# Redesigning a minibinder against a cupin protein

The surface covered on the target, a cupin domain-containing protein from Sphingomonadales, comprised a helical stretch rich in alanine and aromatic residues, strands bearing hydrophobic and acidic side chains, and several loops. The binder was a three-helix, 66-residue miniprotein. All structures and binding outcomes described here were computed, not measured.

Target sequence: MARDVYDLETCPLHLGLGAQALVQPPFTGMEWYESYAARTAKDGAEGRLVTIHRFSESWDSWEMHPLGDEVVLCLSGAITLHQENADGSTSVVTLGPHEYAVNPPGTWHTADVAGEAAVLFITAGAGTEHRPRKAAEA

Starting binder: NLSKEEKEKYFRKILESLVERYRKSKDEEEKELIKIQISMIIWFFIKFAKMNYETIEKIAEEVMNQ

Predicted structure:
Amino acid sequence: MARDVYDLETCPLHLGLGAQALVQPPFTGMEWYESYAARTAKDGAEGRLVTIHRFSESWDSWEMHPLGDEVVLCLSGAITLHQENADGSTSVVTLGPHEYAVNPPGTWHTADVAGEAAVLFITAGAGTEHRPRKAAEA
Amino acid sequence: NLSKEEKEKYFRKILESLVERYRKSKDEEEKELIKIQISMIIWFFIKFAKMNYETIEKIAEEVMNQ
């Protein structure tokens, strides 16, 4: 019996209630986002999406996940993560391959990418907020 | 890959549908689930679709004020 093997860049993975690992269908269009959001909304704060994103530019916004930790793991290249601590200070860490950091719940974060980077995220995305990023803030 | 205009069209369409369902719903649990879906759609279009934040904010304000 053949075993199913999936490419995470093509088929994201949803970690759902009941300790499930649910392979998502391949991305085939923008309808994927709506479908995923609808079918997994019931997992709420406990649902986590495992993805790989490729970046060639620094982010233009800050992001915050209020309901759970986010793991940011660099697979290739380098990414510089900026995290706002609870005391208002900013931690700055540069991740190379196989290095990772955690964005705790409520942590505003953004990133700089000088060249290219491939980054694995494990994200509890429910309730995510964004705010604009300004060059003067960096 | 979709053009900037195509991404904006999809985002607006999806968001309009979710907001309309939110406004029509009389079930508080359903309304909370729809709010979660809205936040996830915004997150995906920024993160996956790489839409510019100002564009997302503008469209979201327009839809929310309909």
């Amino acid at each position: 019996m053949a075993r199913d093997v999936y490419d995470l860049e093509t088929c994201p993975l949803h970690l759902g209630l009941g300790a499930q690992a649910l392979v998502q269908p391949p991305f085939t269009g923008m309808e994927w986002y709506e479908s995923y959001a609808a079918r997994t909304a019931k997992d709420g704060a406990e649902g986590r999406l495992v993805t790989i994103h490729r970046f060639s530019e620094s982010w233009d916004s800050w992001e915050m996940h209020p309901l759970g930790d986010e793991v940011v793991l660099c697979l290739s290249g380098a990414i510089t993560l900026h995290q706002e601590n609870a005391d208002g200070s900013t931690s700055v860490v540069t991740l190379g391959p196989h290095e990772y950091a955690v964005n705790p719940p409520g942590t505003w974060h953004t990133a700089d990418v000088a060249g290219e980077a491939a980054v694995l995220f494990i994200t509890a995305g429910a309730g995510t907020e964004h705010r604009p990023r300004k060059a003067a803030e960096a | 890959n979709l053009s900037k205009e195509e991404k904006e069209k999809y985002f607006r369409k999806i968001l309009e549908s979710l907001v309309e369902r939110y406004r029509k719903s009389k079930d508080e649990e359903e309304k909370e689930l729809i709010k979660i879906q809205i936040s996830m759609i915004i997150w995906f279009f920024i993160k996956f679709a790489k839409m510019n934040y100002e564009t997302i904010e503008k469209i979201a304000e327009e839809v929310m004020n309909q």

Each mutant was made from and compared with the template, meaning the best design up to that point.

## 1. Y10→A/W43→A

Binder Y10, in helix 1, touched target M30 and hydrogen-bonded to target E31. Binder W43, in helix 2, lay against target L49, H65, T123, G125, T128 and H130. After both mutations, the binder was predicted to hold on more loosely, and the template stayed. No reliable pose emerged. Losing aromatic surface probably hurt, but neither position could be singled out.

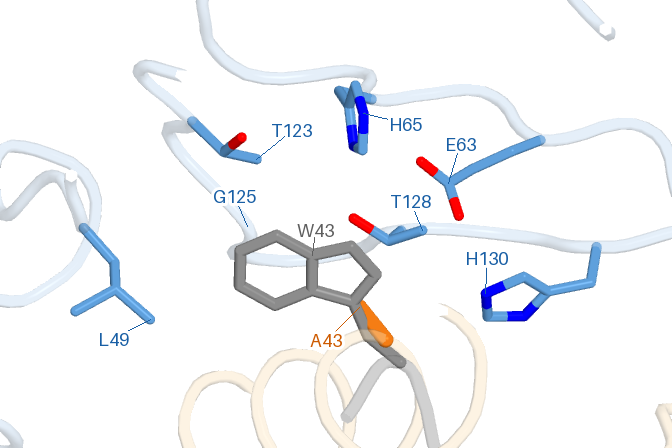
W43→A near target L49, H65, T123 and H130, with the old side chain gray, the new one orange and target residues blue. The close-ups each come from a single predicted structure, whose polar contacts are dashed; some don't hold up in repeat predictions, and the text doesn't count them.

## 2. N52→K

Binder N52, in the loop before helix 3, only grazed target D60. The prediction came out better, making this mutant the template. K52 formed a salt bridge with target E57, while binder F48 reached target F27. Positive charge plausibly suited this acidic loop, though removing asparagine may have mattered as much.

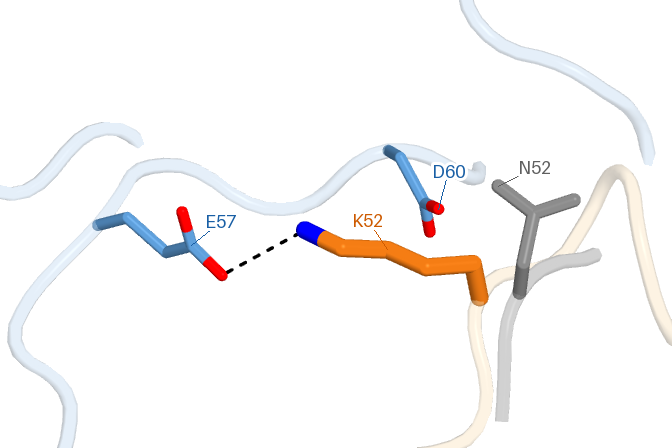
N52→K beside target E57 and D60.

## 3. S39→T

Binder S39, in helix 2, brushed target G127 and T128. This variant was expected to bind about the same and was not kept. T39 rested on target G127 and hydrogen-bonded to its backbone, contacts that brought no evident gain.

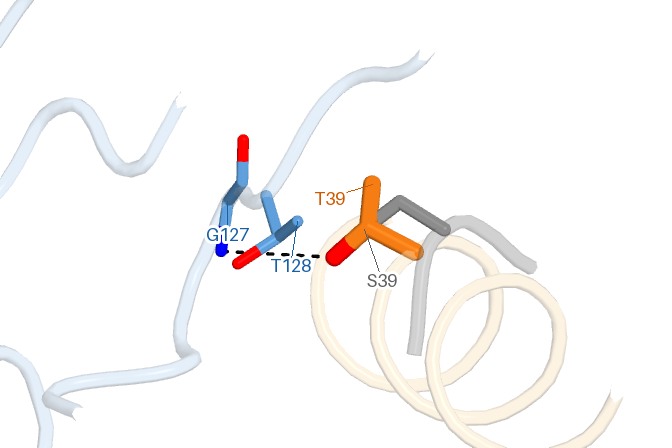
S39→T beside target G127 and T128.

## 4. F44→M

Binder F44, in helix 2, contacted target W32, Y33, Y36 and L49. With methionine in place, modelled engagement improved, and the mutation was kept. M44 touched only target Y33 and Y36, but binder K7 and A49 regained target M30. A flexible, unbranched side chain may have let the surrounding interface settle.

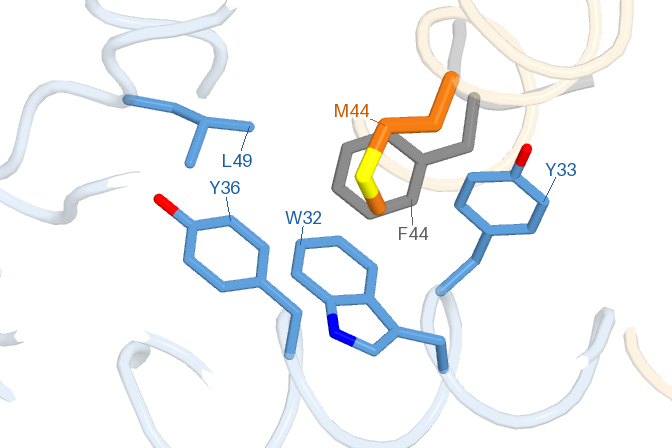
F44→M among target W32, Y33, Y36 and L49.

## 5. Y53→R

Binder Y53, in helix 3, met target S61, H130, R131 and P132 and made a backbone hydrogen bond to target D60. The predicted call was reduced binding, so the template stood. R53 lost target S61 and D60, and binder K52 lost its salt bridge. Arginine probably fitted less well than an aromatic ring beside the positively charged target R131.

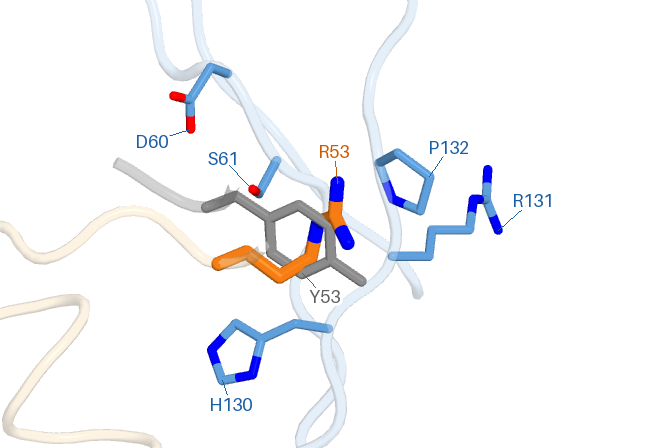
Y53→R with target D60, S61, H130, R131 and P132.

## 6. M44→I

Binder M44 leaned on target Y33 and Y36. After the change to isoleucine, the computed grip was looser, and methionine stayed. I44 retained both tyrosines, but neighbouring binder residues lost target M30, E34 and F55. Branching close to the backbone may have made isoleucine less accommodating.

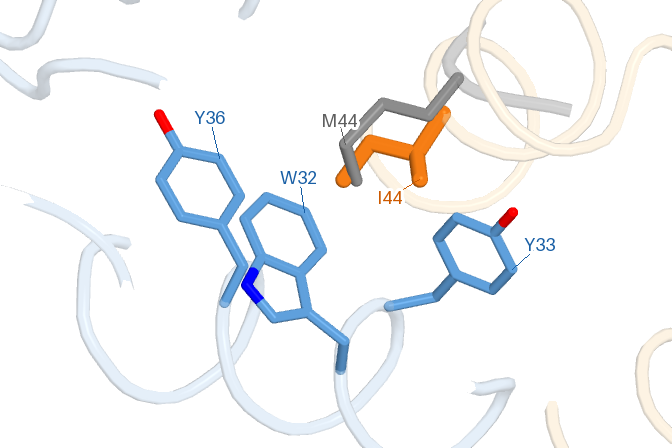
M44→I against target W32, Y33 and Y36.

## 7. M44→L/K47→L

Binder M44 contacted target Y33 and Y36. One turn along, binder K47 touched target H53, F55 and W59 and formed a salt bridge with target E63. Against the template, predicted binding was far worse, and the pair was dropped. L44 added target W32, whereas L47 kept only target H53. The lost charge pairing was the likeliest cause, although neither mutation was tested alone.

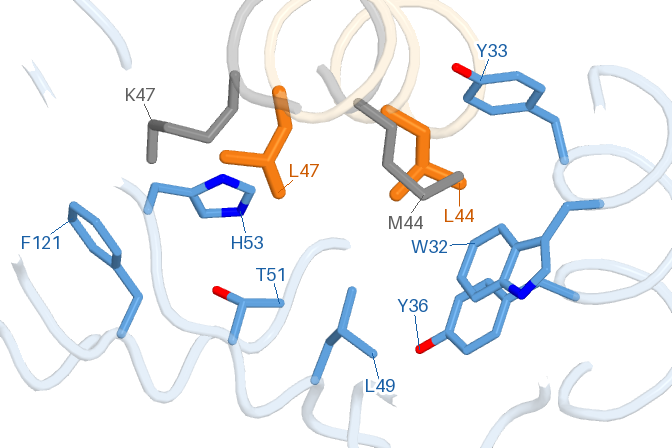
M44→L/K47→L with target W32, Y33, Y36, H53 and F121.

## 8. K50→I

Binder loop residue K50 touched target F55 and hydrogen-bonded to the backbone of target R54. Here the variant was predicted to bind better, and it became the template. I50 lay against target M30 and Y33 instead, suggesting that hydrophobic packing could more than repay the lost hydrogen bond.

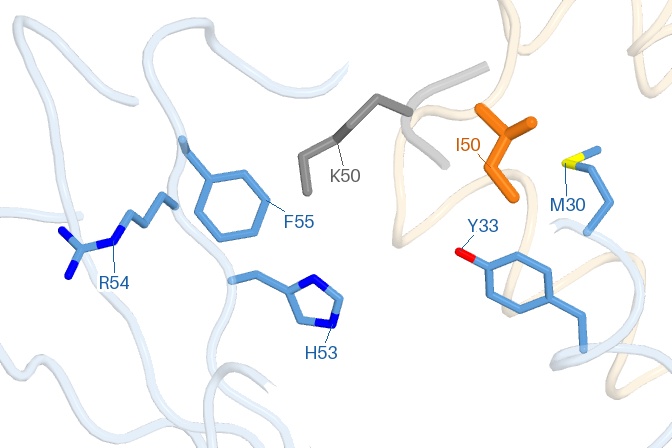
K50→I with target M30, Y33, R54 and F55.

## 9. W43→E

Binder W43 spanned target L49, H65, T123, G125, T128 and H130. With glutamate there, modelled engagement was far worse, so tryptophan stayed. E43 packed only against target T128 and sat near target E63 and E70. Charge repulsion probably compounded the loss of the large ring.

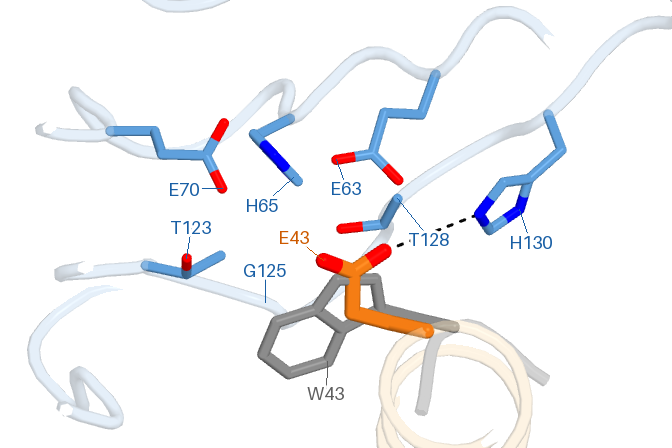
W43→E near target E63, H65, E70 and T128.

## 10. I50→Q/E57→D

Binder I50 rested on target M30 and Y33, while the binder's own E57, in helix 3, skimmed target P132. The prediction was enhanced binding, and both mutations were carried forward. Q50 touched target F55 and hydrogen-bonded to the backbone of target R54, while binder D57 had no stable contact. Glutamine may have offered the earlier lysine's interactions without its charge, but its contribution was not isolated.

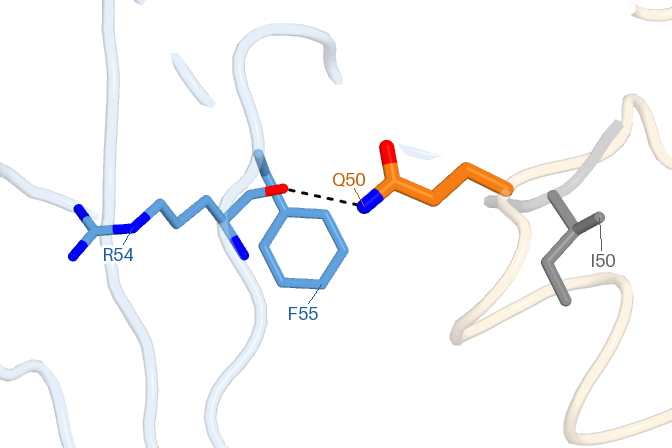
I50→Q near target R54 and F55, with the old binder laid onto the new pose.

## 11. Y10→W

Binder Y10 lay against target M30 and E31. After the mutation, the binder was expected to hold on more tightly, and it became the template. W10 kept the same partners, and binder F48 gained target T51. The larger ring perhaps covered this part of the target helix more fully.

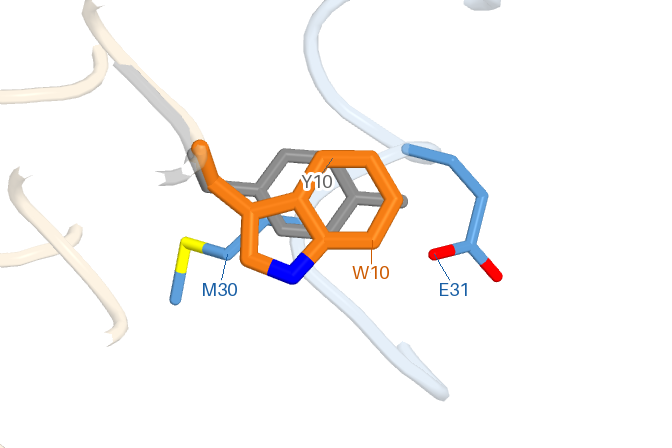
Y10→W against target M30 and E31.

## 12. L2→F/S39→T

Binder L2, in the N-terminal loop, touched target M30, and binder S39 now hydrogen-bonded to the backbone of target G127. The computed comparison favored the mutant, so both mutations were kept. F2 covered target G29 as well as M30, while T39 reproduced serine's contacts. Phenylalanine seemed the likelier contributor, since S39→T alone had been neutral, albeit on an earlier template.

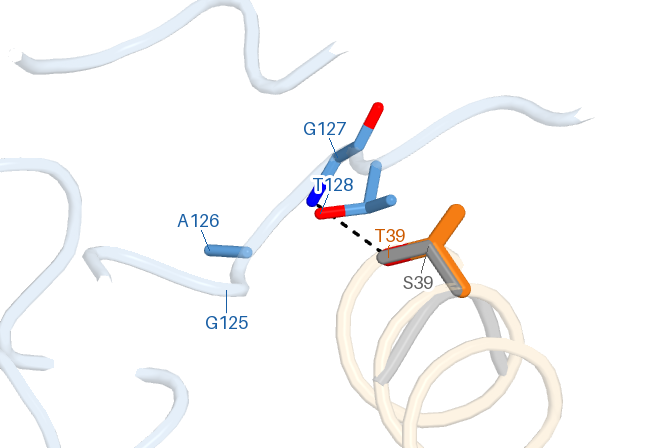
S39→T beside target G125, A126, G127 and T128.

## 13. K52→P

Binder K52 formed a salt bridge with target E57. This variant's predicted binding was about the same, and lysine stayed. P52 made only glancing contact with target D60. The salt bridge thus appeared dispensable, or proline compensated by stiffening the loop.

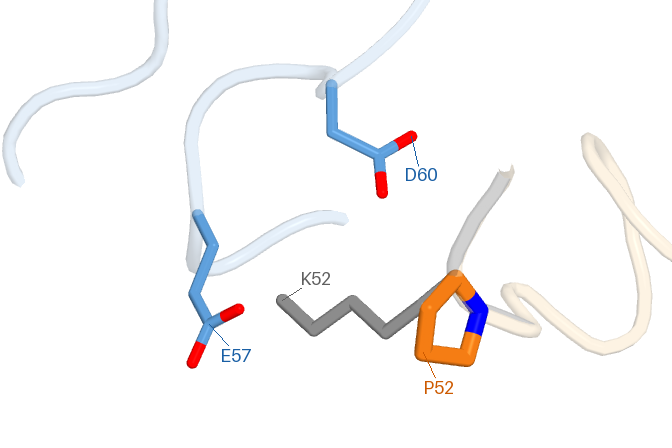
K52→P near target E57 and D60.

## 14. F45→V/F48→L

In helix 2, binder F45 contacted target M30 and Y33, and binder F48 met target Y33, L49, T51 and H53. With both replaced, modelled engagement was worse, and the template stood. V45 scarcely reached its former partners, and L48 lost target L49 and T51. The smaller side chains probably underfilled this patch, though their effects could not be separated.

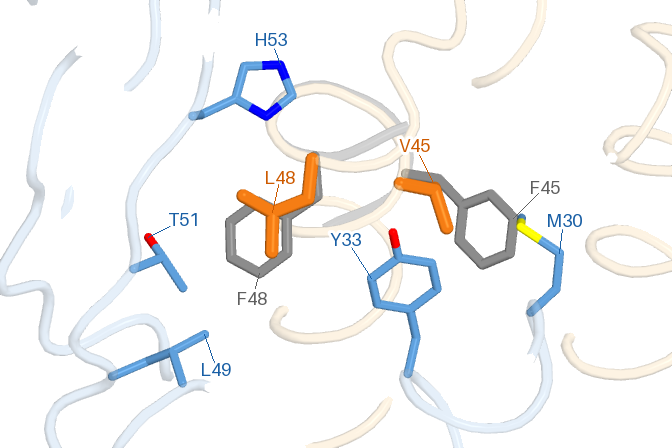
F45→V/F48→L with target M30, Y33, L49, T51 and H53.

## 15. I14→N/Q37→I

Binder I14, in helix 1, touched target E34, and binder Q37, in helix 2, lay across target A37, A38 and A41. The predicted call was greatly reduced binding, and both mutations were discarded. N14 still met target E34, but I37 had no lasting contact. Either uncovering the alanine patch or weakening helix 1 with asparagine could have been responsible.

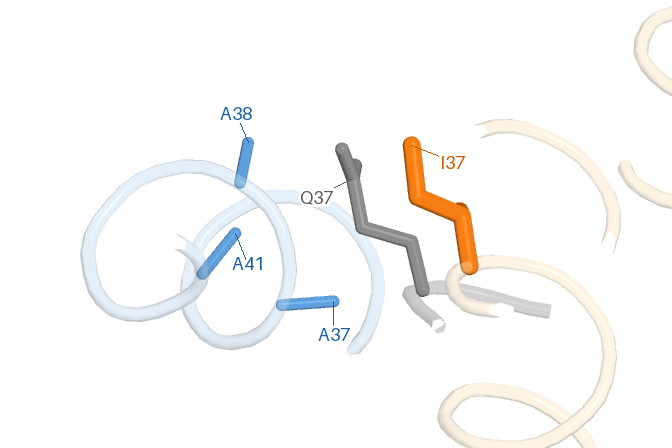
Q37→I beside target A37, A38 and A41.

## 16. I36→Y/I42→Q

In helix 2, binder I36 touched target A41 and A126, while binder I42 grazed target H130. After these mutations, the computed hold was far looser, so neither was kept. Y36 exchanged target A41 for L67, Q42 made no steady contact, and binder M40 lost target A41 and A126. Tyrosine's bulk may have displaced the helix, or glutamine may have disturbed the binder's own packing.

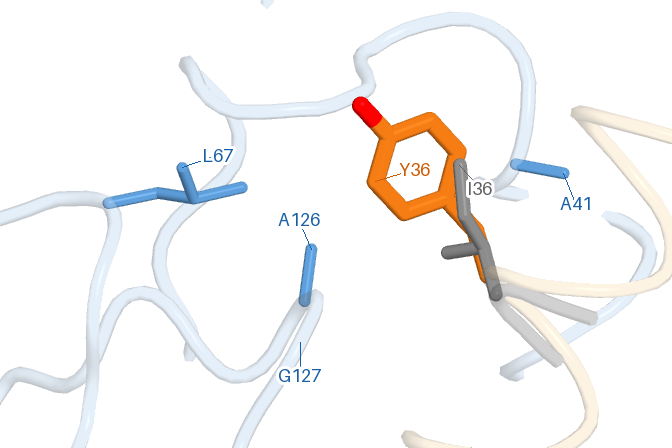
I36→Y near target A41, L67, A126 and G127.

## 17. T39→R/K52→D

Binder T39 hydrogen-bonded to the backbone of target G127, and binder K52 paired with target E57. The prediction was far worse than for the template, which remained. R39 still touched target G127 but lost the hydrogen bond, and D52 sat near target D60. Repulsion between the aspartates and a poor fit for arginine were both plausible causes.

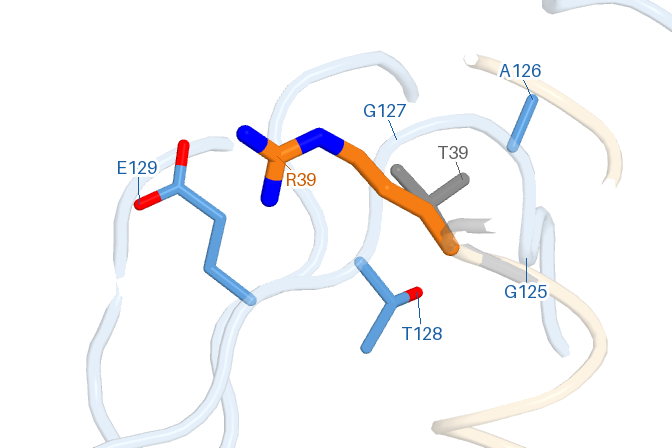
T39→R beside target residues G125 to E129.

## 18. A49→F

Binder A49, at the end of helix 2, met target Y33 through packing and a backbone hydrogen bond. This variant was predicted to bind far worse and was set aside. F49 contacted target F27 instead, and binder F2 and K7 both lost target M30. The ring was probably too large, pushing the binder's N-terminal region away.

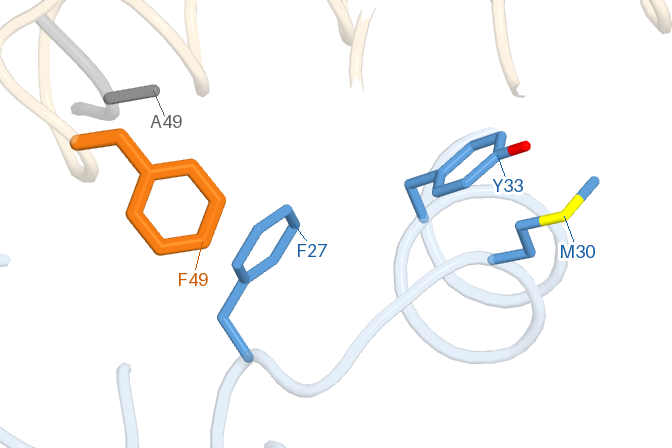
A49→F among target F27, M30 and Y33.

## What the predictions favored

The best design was mutant 12, which carried L2→F/Y10→W/S39→T/F44→M/K50→Q/N52→K/E57→D. Its predicted binding was far better than the starting binder's, and its interface was modelled with confidence.

Final binder: NFSKEEKEKWFRKILESLVERYRKSKDEEEKELIKIQITMIIWMFIKFAQMKYETIDKIAEEVMNQ

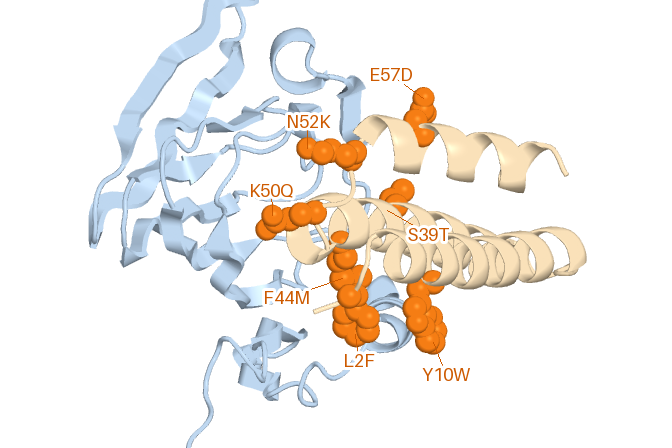
The final complex, with the target pale blue, the binder pale orange and side chains that differ from the start as orange spheres.

Binder helix 2 carried most of the interface. There the predictions favored a large aromatic at 43, flexible methionine at 44 and small alanine at 49. Paired mutations gave less direct support for a positive charge at 47, facing target E63 and E70, for phenylalanines at 45 and 48, and for keeping binder I36 and Q37 against the target's alanines.

Around this core, they favored aromatics at binder positions 10, 53 and probably 2, and a small hydroxyl side chain at 39. Lysine and proline served about equally at 52. At 50, isoleucine beat lysine, and glutamine together with binder D57 did better still.

The predictions argued against acidic side chains near target E63, E70 and possibly D60, against extra bulk at binder 49 and perhaps 36 and 39, against isoleucine at 44, and against trimming the aromatics that the final interface relied on.